# Side-chain changes in a nanobody against a Clostridiaceae TusA-related sulfurtransferase

Target, TusA-related sulfurtransferase: MAKIDVRGMSCPQPILMTKNAIKSSPKNIEVLVDDNTARNNVSRFLQNQGYKLTVKNMDEESLIYGEK

Starting nanobody, numbered sequentially along the chain: QVQLQESGGGLVAAGGSLRLSCAASGNNFVVTAFGWYRQAPGKERELVASITLAGSTDYADSVKGRFTISRDNAKNTVYLAMASLKPEDTAVYYCAADPFDLSIRGLVSDDPDYYWGQGTQVTVSS

Co-folded model of the target and the binder:
């Protein structure tokens, strides 16, 4: 299981951190984002890596939870 | 931080049913996984059931088919429905939660950071 917080990071850091976090092929990953671009990009990347996603949207942030 | 409140324990006859609840409260977090653990007198604490935010469940072999874990994400609450109870199920049952603290920046972690409830006694009489 991997947990990362990429709030306040600009492209390409959210993707790079997510890619590094999944190099061990964890069953679960959790990514905390604070803008729509990062949410969309991280979500698309994780889906392409085979994760089924659940996204919990809060007022200013989103938690992307991936499971495979 | 995260506070867990268990309820629903008690005394029940063998073959009976109970429903445990555990509500997570606090500020600025999402509970990504819940677990129920139990500890009988003189034994080690053991995992009974777990459930992820996505709803994936896992059960100890000794309770499969009799216990059902579920969660209500809107209420940050996890439930354990226990049916066909046996005297061997007698234990203190603990709720555990793995929160993602929304106030932490830059954190990378491979391990869950569990919070624990105080426990609720379940006693199954023969």
């Amino acid at each position: 299981m991997a947990k990362i917080d990429v709030r306040g990071m600009s492209c390409p850091q959210p993707i790079l951190m997510t890619k590094n976090a999944i190099k061990s092929s964890p069953k679960n990953i959790e990514v905390l984002v604070d803008d729509n671009t990062a949410r969309n990009n991280v979500s698309r990347f994780l889906q392409n890596q085979g994760y089924k996603l659940t996204v919990k949207n809060m007022d200013e942030e989103s938690l992307i939870y991936g499971e495979k | 931080q995260v506070q867990l409140q268990e309820s629903g324990g008690g005394l029940v006859a063998a073959g009976g049913s109970l429903r445990l609840s555990c509500a997570a409260s606090g500020n600025n977090f999402v509970v990504t996984a819940f677990g129920w653990y139990r500890q009988a007198p003189g034994k080690e604490r053991e995992l009974v059931a777990s459930i992820t935010l996505a709803g994936s469940t896992d059960y100890a072999d000794s309770v499969k088919g009799r216990f059902t874990i579920s969660r209500d994400n809107a209420k940050n609450t996890v439930y354990l429905a226990m049916a066909s109870l046996k005297p061997e199920d007698t234990a203190v049952y603990y709720c555990a939660a793995d929160p993602f603290d929304l106030s932490i920046r830059g954190l990378v972690s491979d391990d869950p950071d569990y919070y624990w409830g105080q426990g609720t006694q379940v006693t199954v009489s023969s």

All structures and effects described here are computed predictions, with no laboratory measurement behind them.

## Ser103→Gly

Within the binder's CDR3, the Ser103→Gly change greatly decreases predicted affinity. Ser103 only grazes target Arg7, so its contacts do not explain why the mutant has no reliable pose. Glycine may make the loop too flexible here. The starting sequence remains the working design.

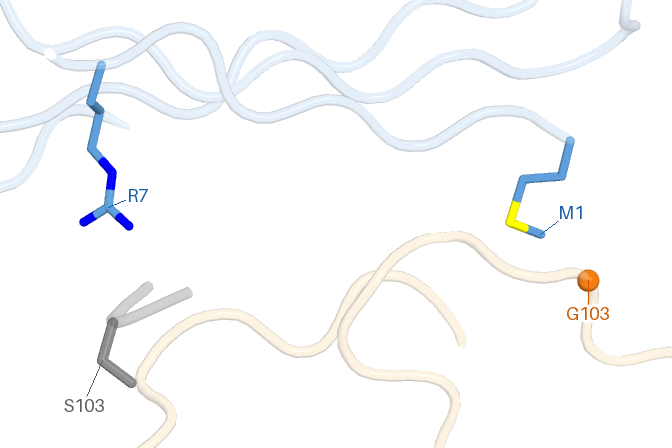
Ser103→Gly laid onto the earlier pose near target Met1 and Arg7, with the old side chain gray, the new one orange and target residues blue. The close-ups each come from a single predicted structure, whose polar contacts are dashed; the text counts only contacts that most of the models share.

## Thr32→Val

Thr32→Val, in CDR1, seems to hurt binding in the model and is dropped. Threonine packs against target Glu30 and hydrogen-bonds to it. Valine keeps the packing and adds contact with target Tyr65, but has no hydroxyl for the bond, which probably leaves the carboxylate less well satisfied. Binder Arg105 also loses its packing on target Asp5.

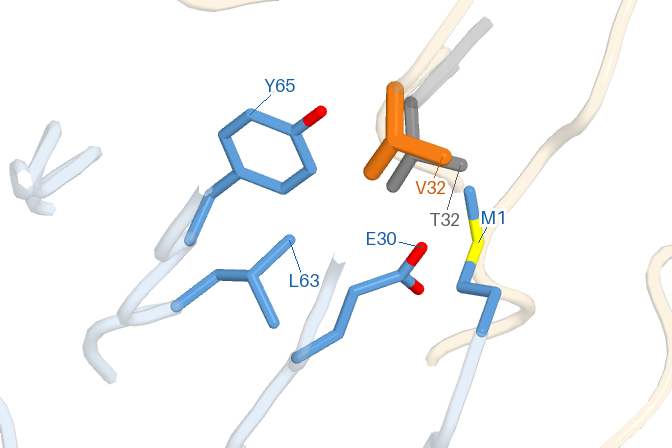
Thr32→Val with target Glu30, Leu63 and Tyr65.

## Phe100→Tyr

With Phe100→Tyr in CDR3, predicted association deteriorates sharply, and phenylalanine stays. Both rings lie against target Lys3, Glu30, Leu32 and Leu63, and tyrosine even adds a hydrogen bond to the backbone of target Ile4. The contacts therefore do not explain the loss, although burying a polar group in this partly hydrophobic site may cost more than the bond returns.

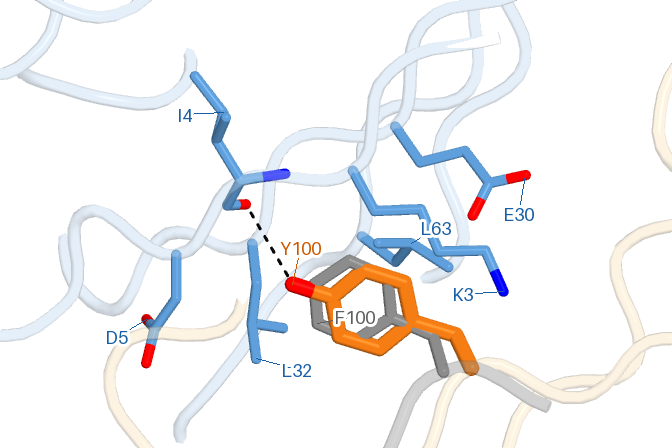
Phe100→Tyr with target Lys3, Ile4, Glu30, Leu32 and Leu63.

## Leu102→Trp

Per the model, Leu102→Trp in CDR3 probably lowers affinity a great deal, so it is not kept. Leucine packs on target Leu32 and Met58 while its backbone hydrogen-bonds to target Arg7. The mutant cannot be placed with confidence, perhaps because the indole is too large for this patch.

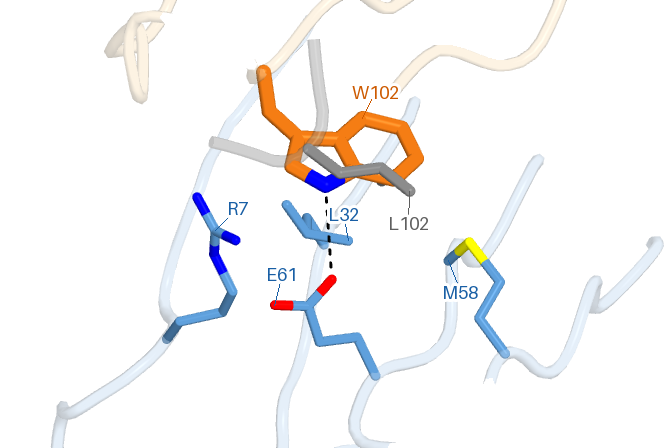
Leu102→Trp with target Arg7, Leu32, Met58 and Glu61.

## Val108→Tyr

The Val108→Tyr change in CDR3 markedly decreases computed affinity and is discarded. Valine rests against Ile4, in a strand of the target, whereas the mutant has no dependable pose. A long aromatic side chain may not fit where the short, branched one sits.

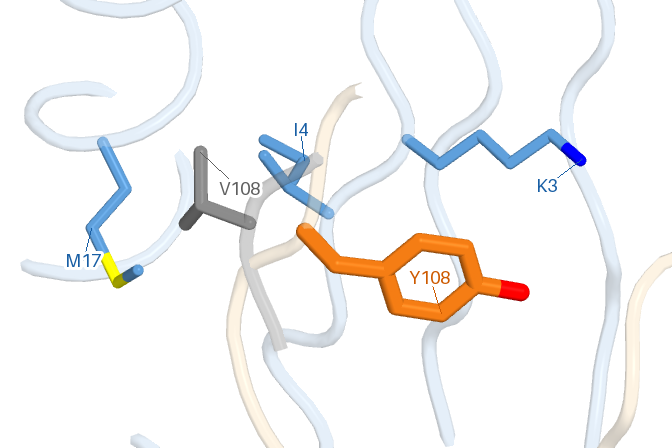
Val108→Tyr with target Lys3, Ile4 and Met17.

## Leu102→Gln

Leu102→Gln seems to hurt modelled binding badly, and leucine is retained. No reliable complex emerges. Glutamine is much closer to leucine in size than tryptophan is, so the likely problem is its polar amide, a poor partner for target Leu32 and Met58.

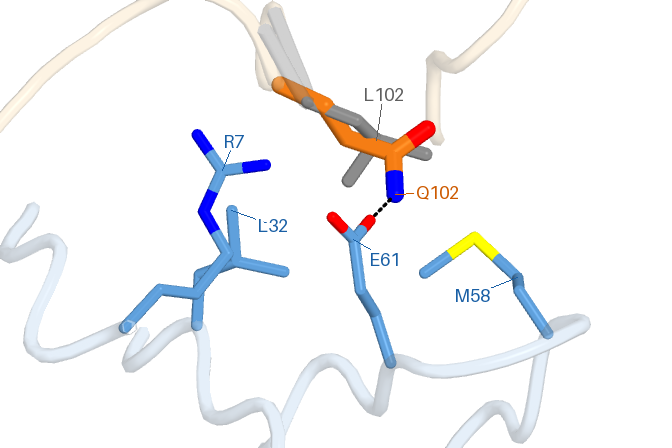
Leu102→Gln with target Arg7, Leu32, Met58 and Glu61.

## Leu102→Glu

With Leu102→Glu, predicted association falls steeply, leaving the working design unchanged. The pose is again uncertain. Although target Arg7 is near, a carboxylate apparently cannot replace leucine's hydrophobic packing. Together, the mutants at this position suggest that both size and nonpolar character matter.

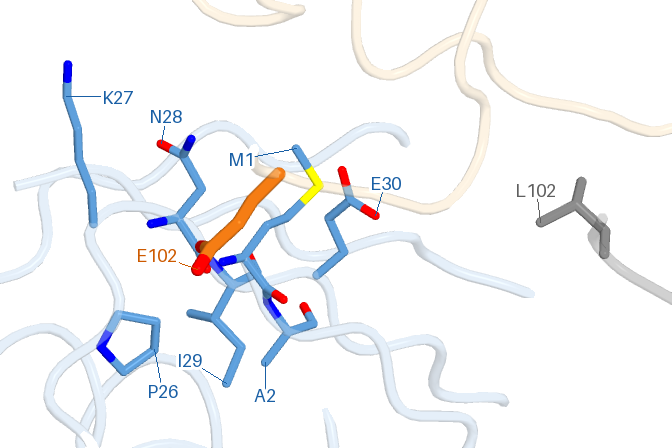
Leu102→Glu laid onto the earlier pose, with target Met1, Ala2 and Pro26 through Glu30.

## Arg105→Leu

The model indicates that Arg105→Leu in CDR3 strongly lowers affinity, and the change is rejected. Arginine packs on target Asp5 and Arg7, bonds to Asp5 through its own backbone, and hydrogen-bonds to the backbone of Arg7. The mutant has no trustworthy pose, plausibly because leucine lacks arginine's reach and polar tip.

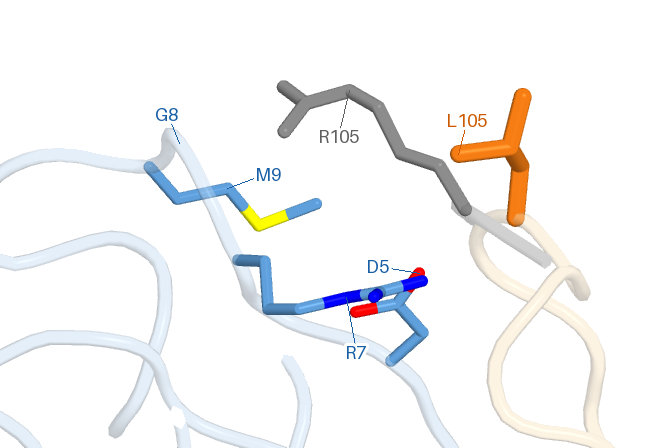
Arg105→Leu with target Asp5, Arg7, Gly8 and Met9.

## Pro99→Gly

Within CDR3, the Pro99→Gly change increases predicted affinity, and this mutant becomes the working design. Both residues make a backbone hydrogen bond to target Lys3, so the differences lie elsewhere. Binder Ser56 gains a hydrogen bond to target Glu67, and binder Pro112 now packs on target Met1.

Meanwhile, binder Val30 and Leu102 lose their packing on target Leu63 and Met58, respectively, and binder Arg105 loses its backbone bond to target Asp5. Removing the proline ring may let the loop settle more favorably overall.

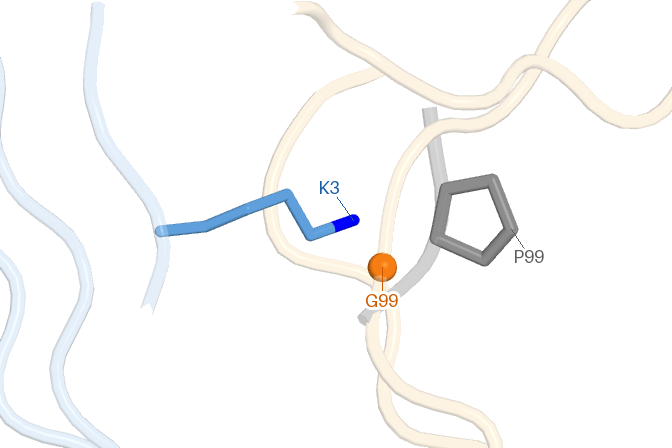
Pro99→Gly with target Lys3.

## Val108→Tyr with Gly99 present

In the new working design, Val108→Tyr seems to hurt predicted binding severely and is set aside. This time a pose is available, with tyrosine lying on target Lys3 and Asp5 instead of Ile4. The ring apparently cannot reproduce valine's compact hydrophobic contact.

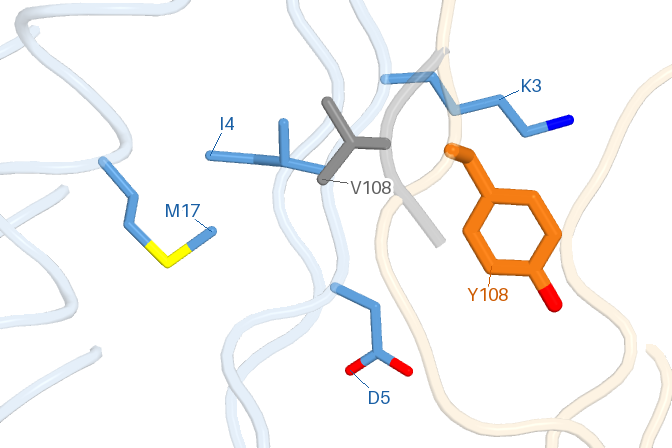
Val108→Tyr with target Lys3, Ile4, Asp5 and Met17.

## Phe100→Asp

With Phe100→Asp, modelled association deteriorates greatly, so the change is dropped. In the working design, phenylalanine contacts target Lys3, Ile4, Glu30, Leu32 and Leu63. The mutant has no reliable pose, probably because aspartate removes that broad packing surface and brings a negative charge near target Glu30.

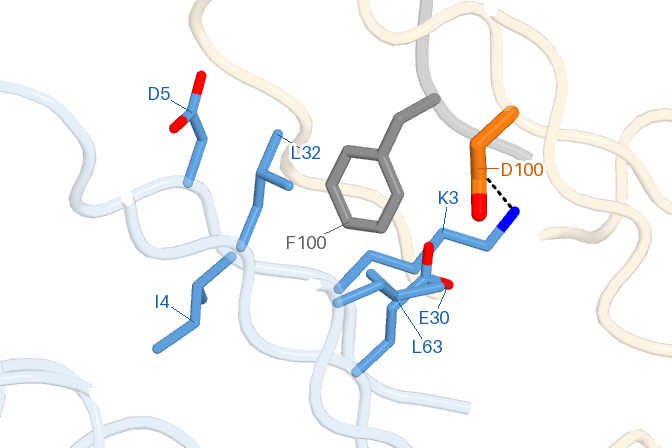
Phe100→Asp with target Lys3, Ile4, Glu30, Leu32 and Leu63.

## Arg105→Ala

According to the model, Arg105→Ala probably lowers affinity substantially, and arginine stays. In the working design it packs on target Arg7 despite their like charges, while alanine only brushes target Asp5 and Arg7. As with leucine, losing the long side chain seems to outweigh any relief of repulsion.

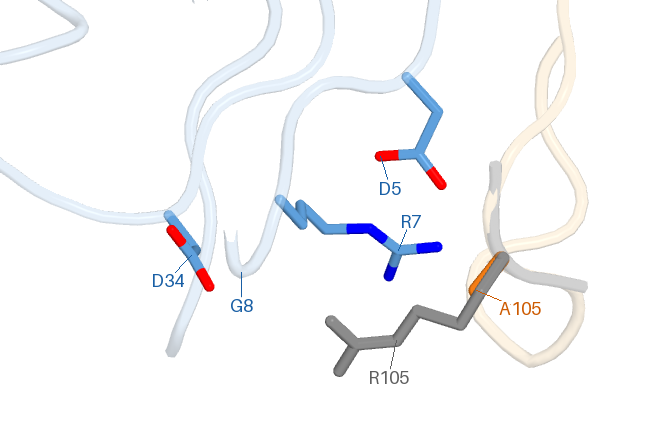
Arg105→Ala with target Asp5, Arg7, Gly8 and Asp34.

## Ser109→Tyr

The Ser109→Tyr change in CDR3 sharply decreases predicted affinity and is not carried forward. Tyrosine preserves serine's main-chain hydrogen bond with the backbone of target Lys3 and adds packing on that residue. These contacts do not account for the decline, though the bulky ring may strain the backbone pairing.

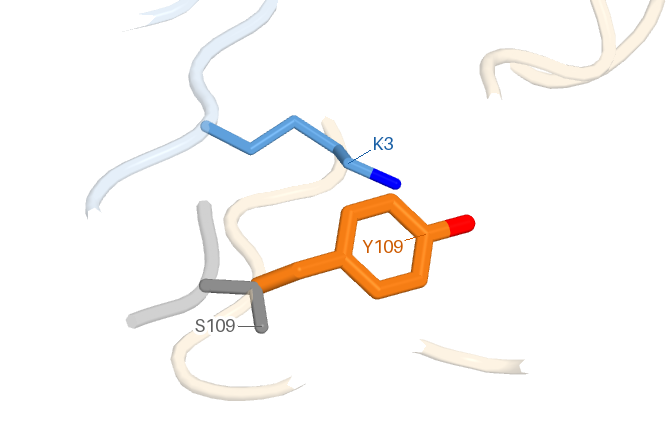
Ser109→Tyr with target Lys3.

## Asp110→Glu

Asp110→Glu, in CDR3, seems binding-neutral in the model, and the working design keeps aspartate. Either residue makes only marginal contact with target Met1 and Ala2. An extra methylene with the same charge probably matters little at this edge of the interface.

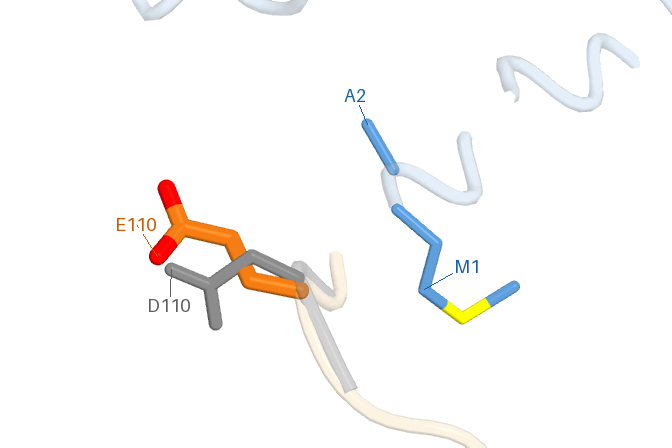
Asp110→Glu with target Met1 and Ala2.

## Gly99→Val

With Gly99→Val, predicted association improves greatly, and the mutant becomes the working design. The backbone bond to target Lys3 persists, and valine adds no direct contact of its own. Instead, binder Val30 and Leu102 regain their packing on target Leu63 and Met58, and binder Thr32 gains packing on target Tyr65.

Valine favors an extended backbone, so it may steady the loop better than flexible glycine without imposing proline's ring constraint.

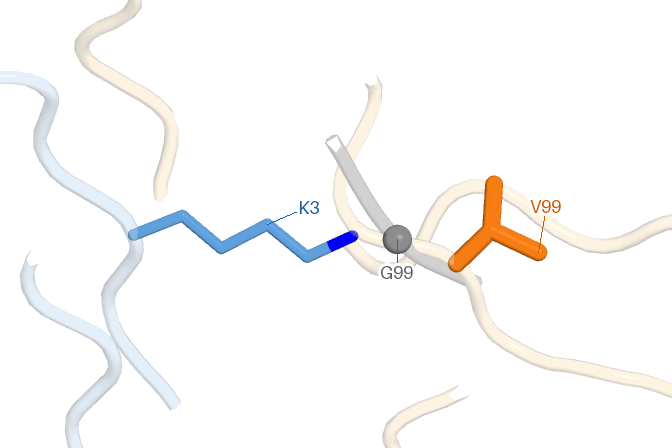
Gly99→Val with target Lys3.

## Val108→Leu

Per the model, Val108→Leu probably lowers affinity by a wide margin, and valine is kept. Leucine still packs on target Ile4, but binder Phe100 loses its contact with Ile4 and binder Pro112 loses target Met1. Even a modest increase in size seems to displace the loop, consistent with the tyrosine mutants.

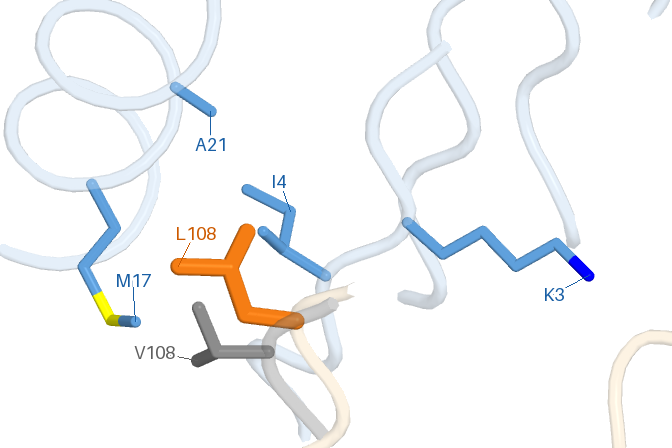
Val108→Leu with target Lys3, Ile4, Met17 and Ala21.

## What the predictions favor

The best design differs from the start only by Pro99→Val, reached through glycine. Its modelled interface is confident, and its predicted binding is far better than that of the starting nanobody.

Final sequence: QVQLQESGGGLVAAGGSLRLSCAASGNNFVVTAFGWYRQAPGKERELVASITLAGSTDYADSVKGRFTISRDNAKNTVYLAMASLKPEDTAVYYCAADVFDLSIRGLVSDDPDYYWGQGTQVTVSS

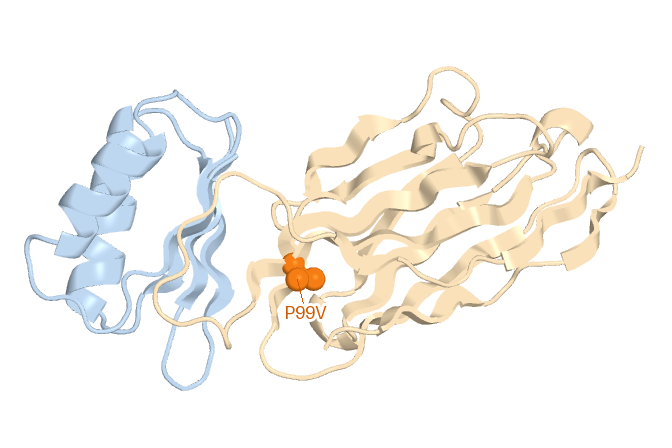
The final complex, with the target pale blue, the binder pale orange and the changed side chain, Val99, as orange spheres.

The predictions favor a CDR3 that runs along target residues Lys3 to Arg7 and holds them largely through backbone hydrogen bonds. Binder Val99 and Ser109 bond to target Lys3, Gly106 and Leu107 to target Asp5, and Leu102 and Ile104 to target Arg7. Binder Asp98 adds a salt bridge to target Lys3. Loop shape appears to matter, with valine preferred over glycine or proline at position 99, serine over glycine at 103, and serine over tyrosine at 109.

The hydrophobic contacts call for closely fitted binder side chains: a nonpolar ring at 100 against target Leu32 and Leu63, leucine at 102 against target Leu32 and Met58, and compact valine at 108 against target Ile4. The binder also does best with long Arg105 beside target Arg7 and the Thr32 hydroxyl beside target Glu30. CDR2 contacts with target Tyr65 and Glu67 complete the interface but were not varied, while peripheral position 110 accepts either acidic residue.

The changes to avoid are polar groups at binder positions 100 and 102, added bulk at 102, 108 and 109, a shorter nonpolar residue at 105, and loss of the hydroxyl at 32.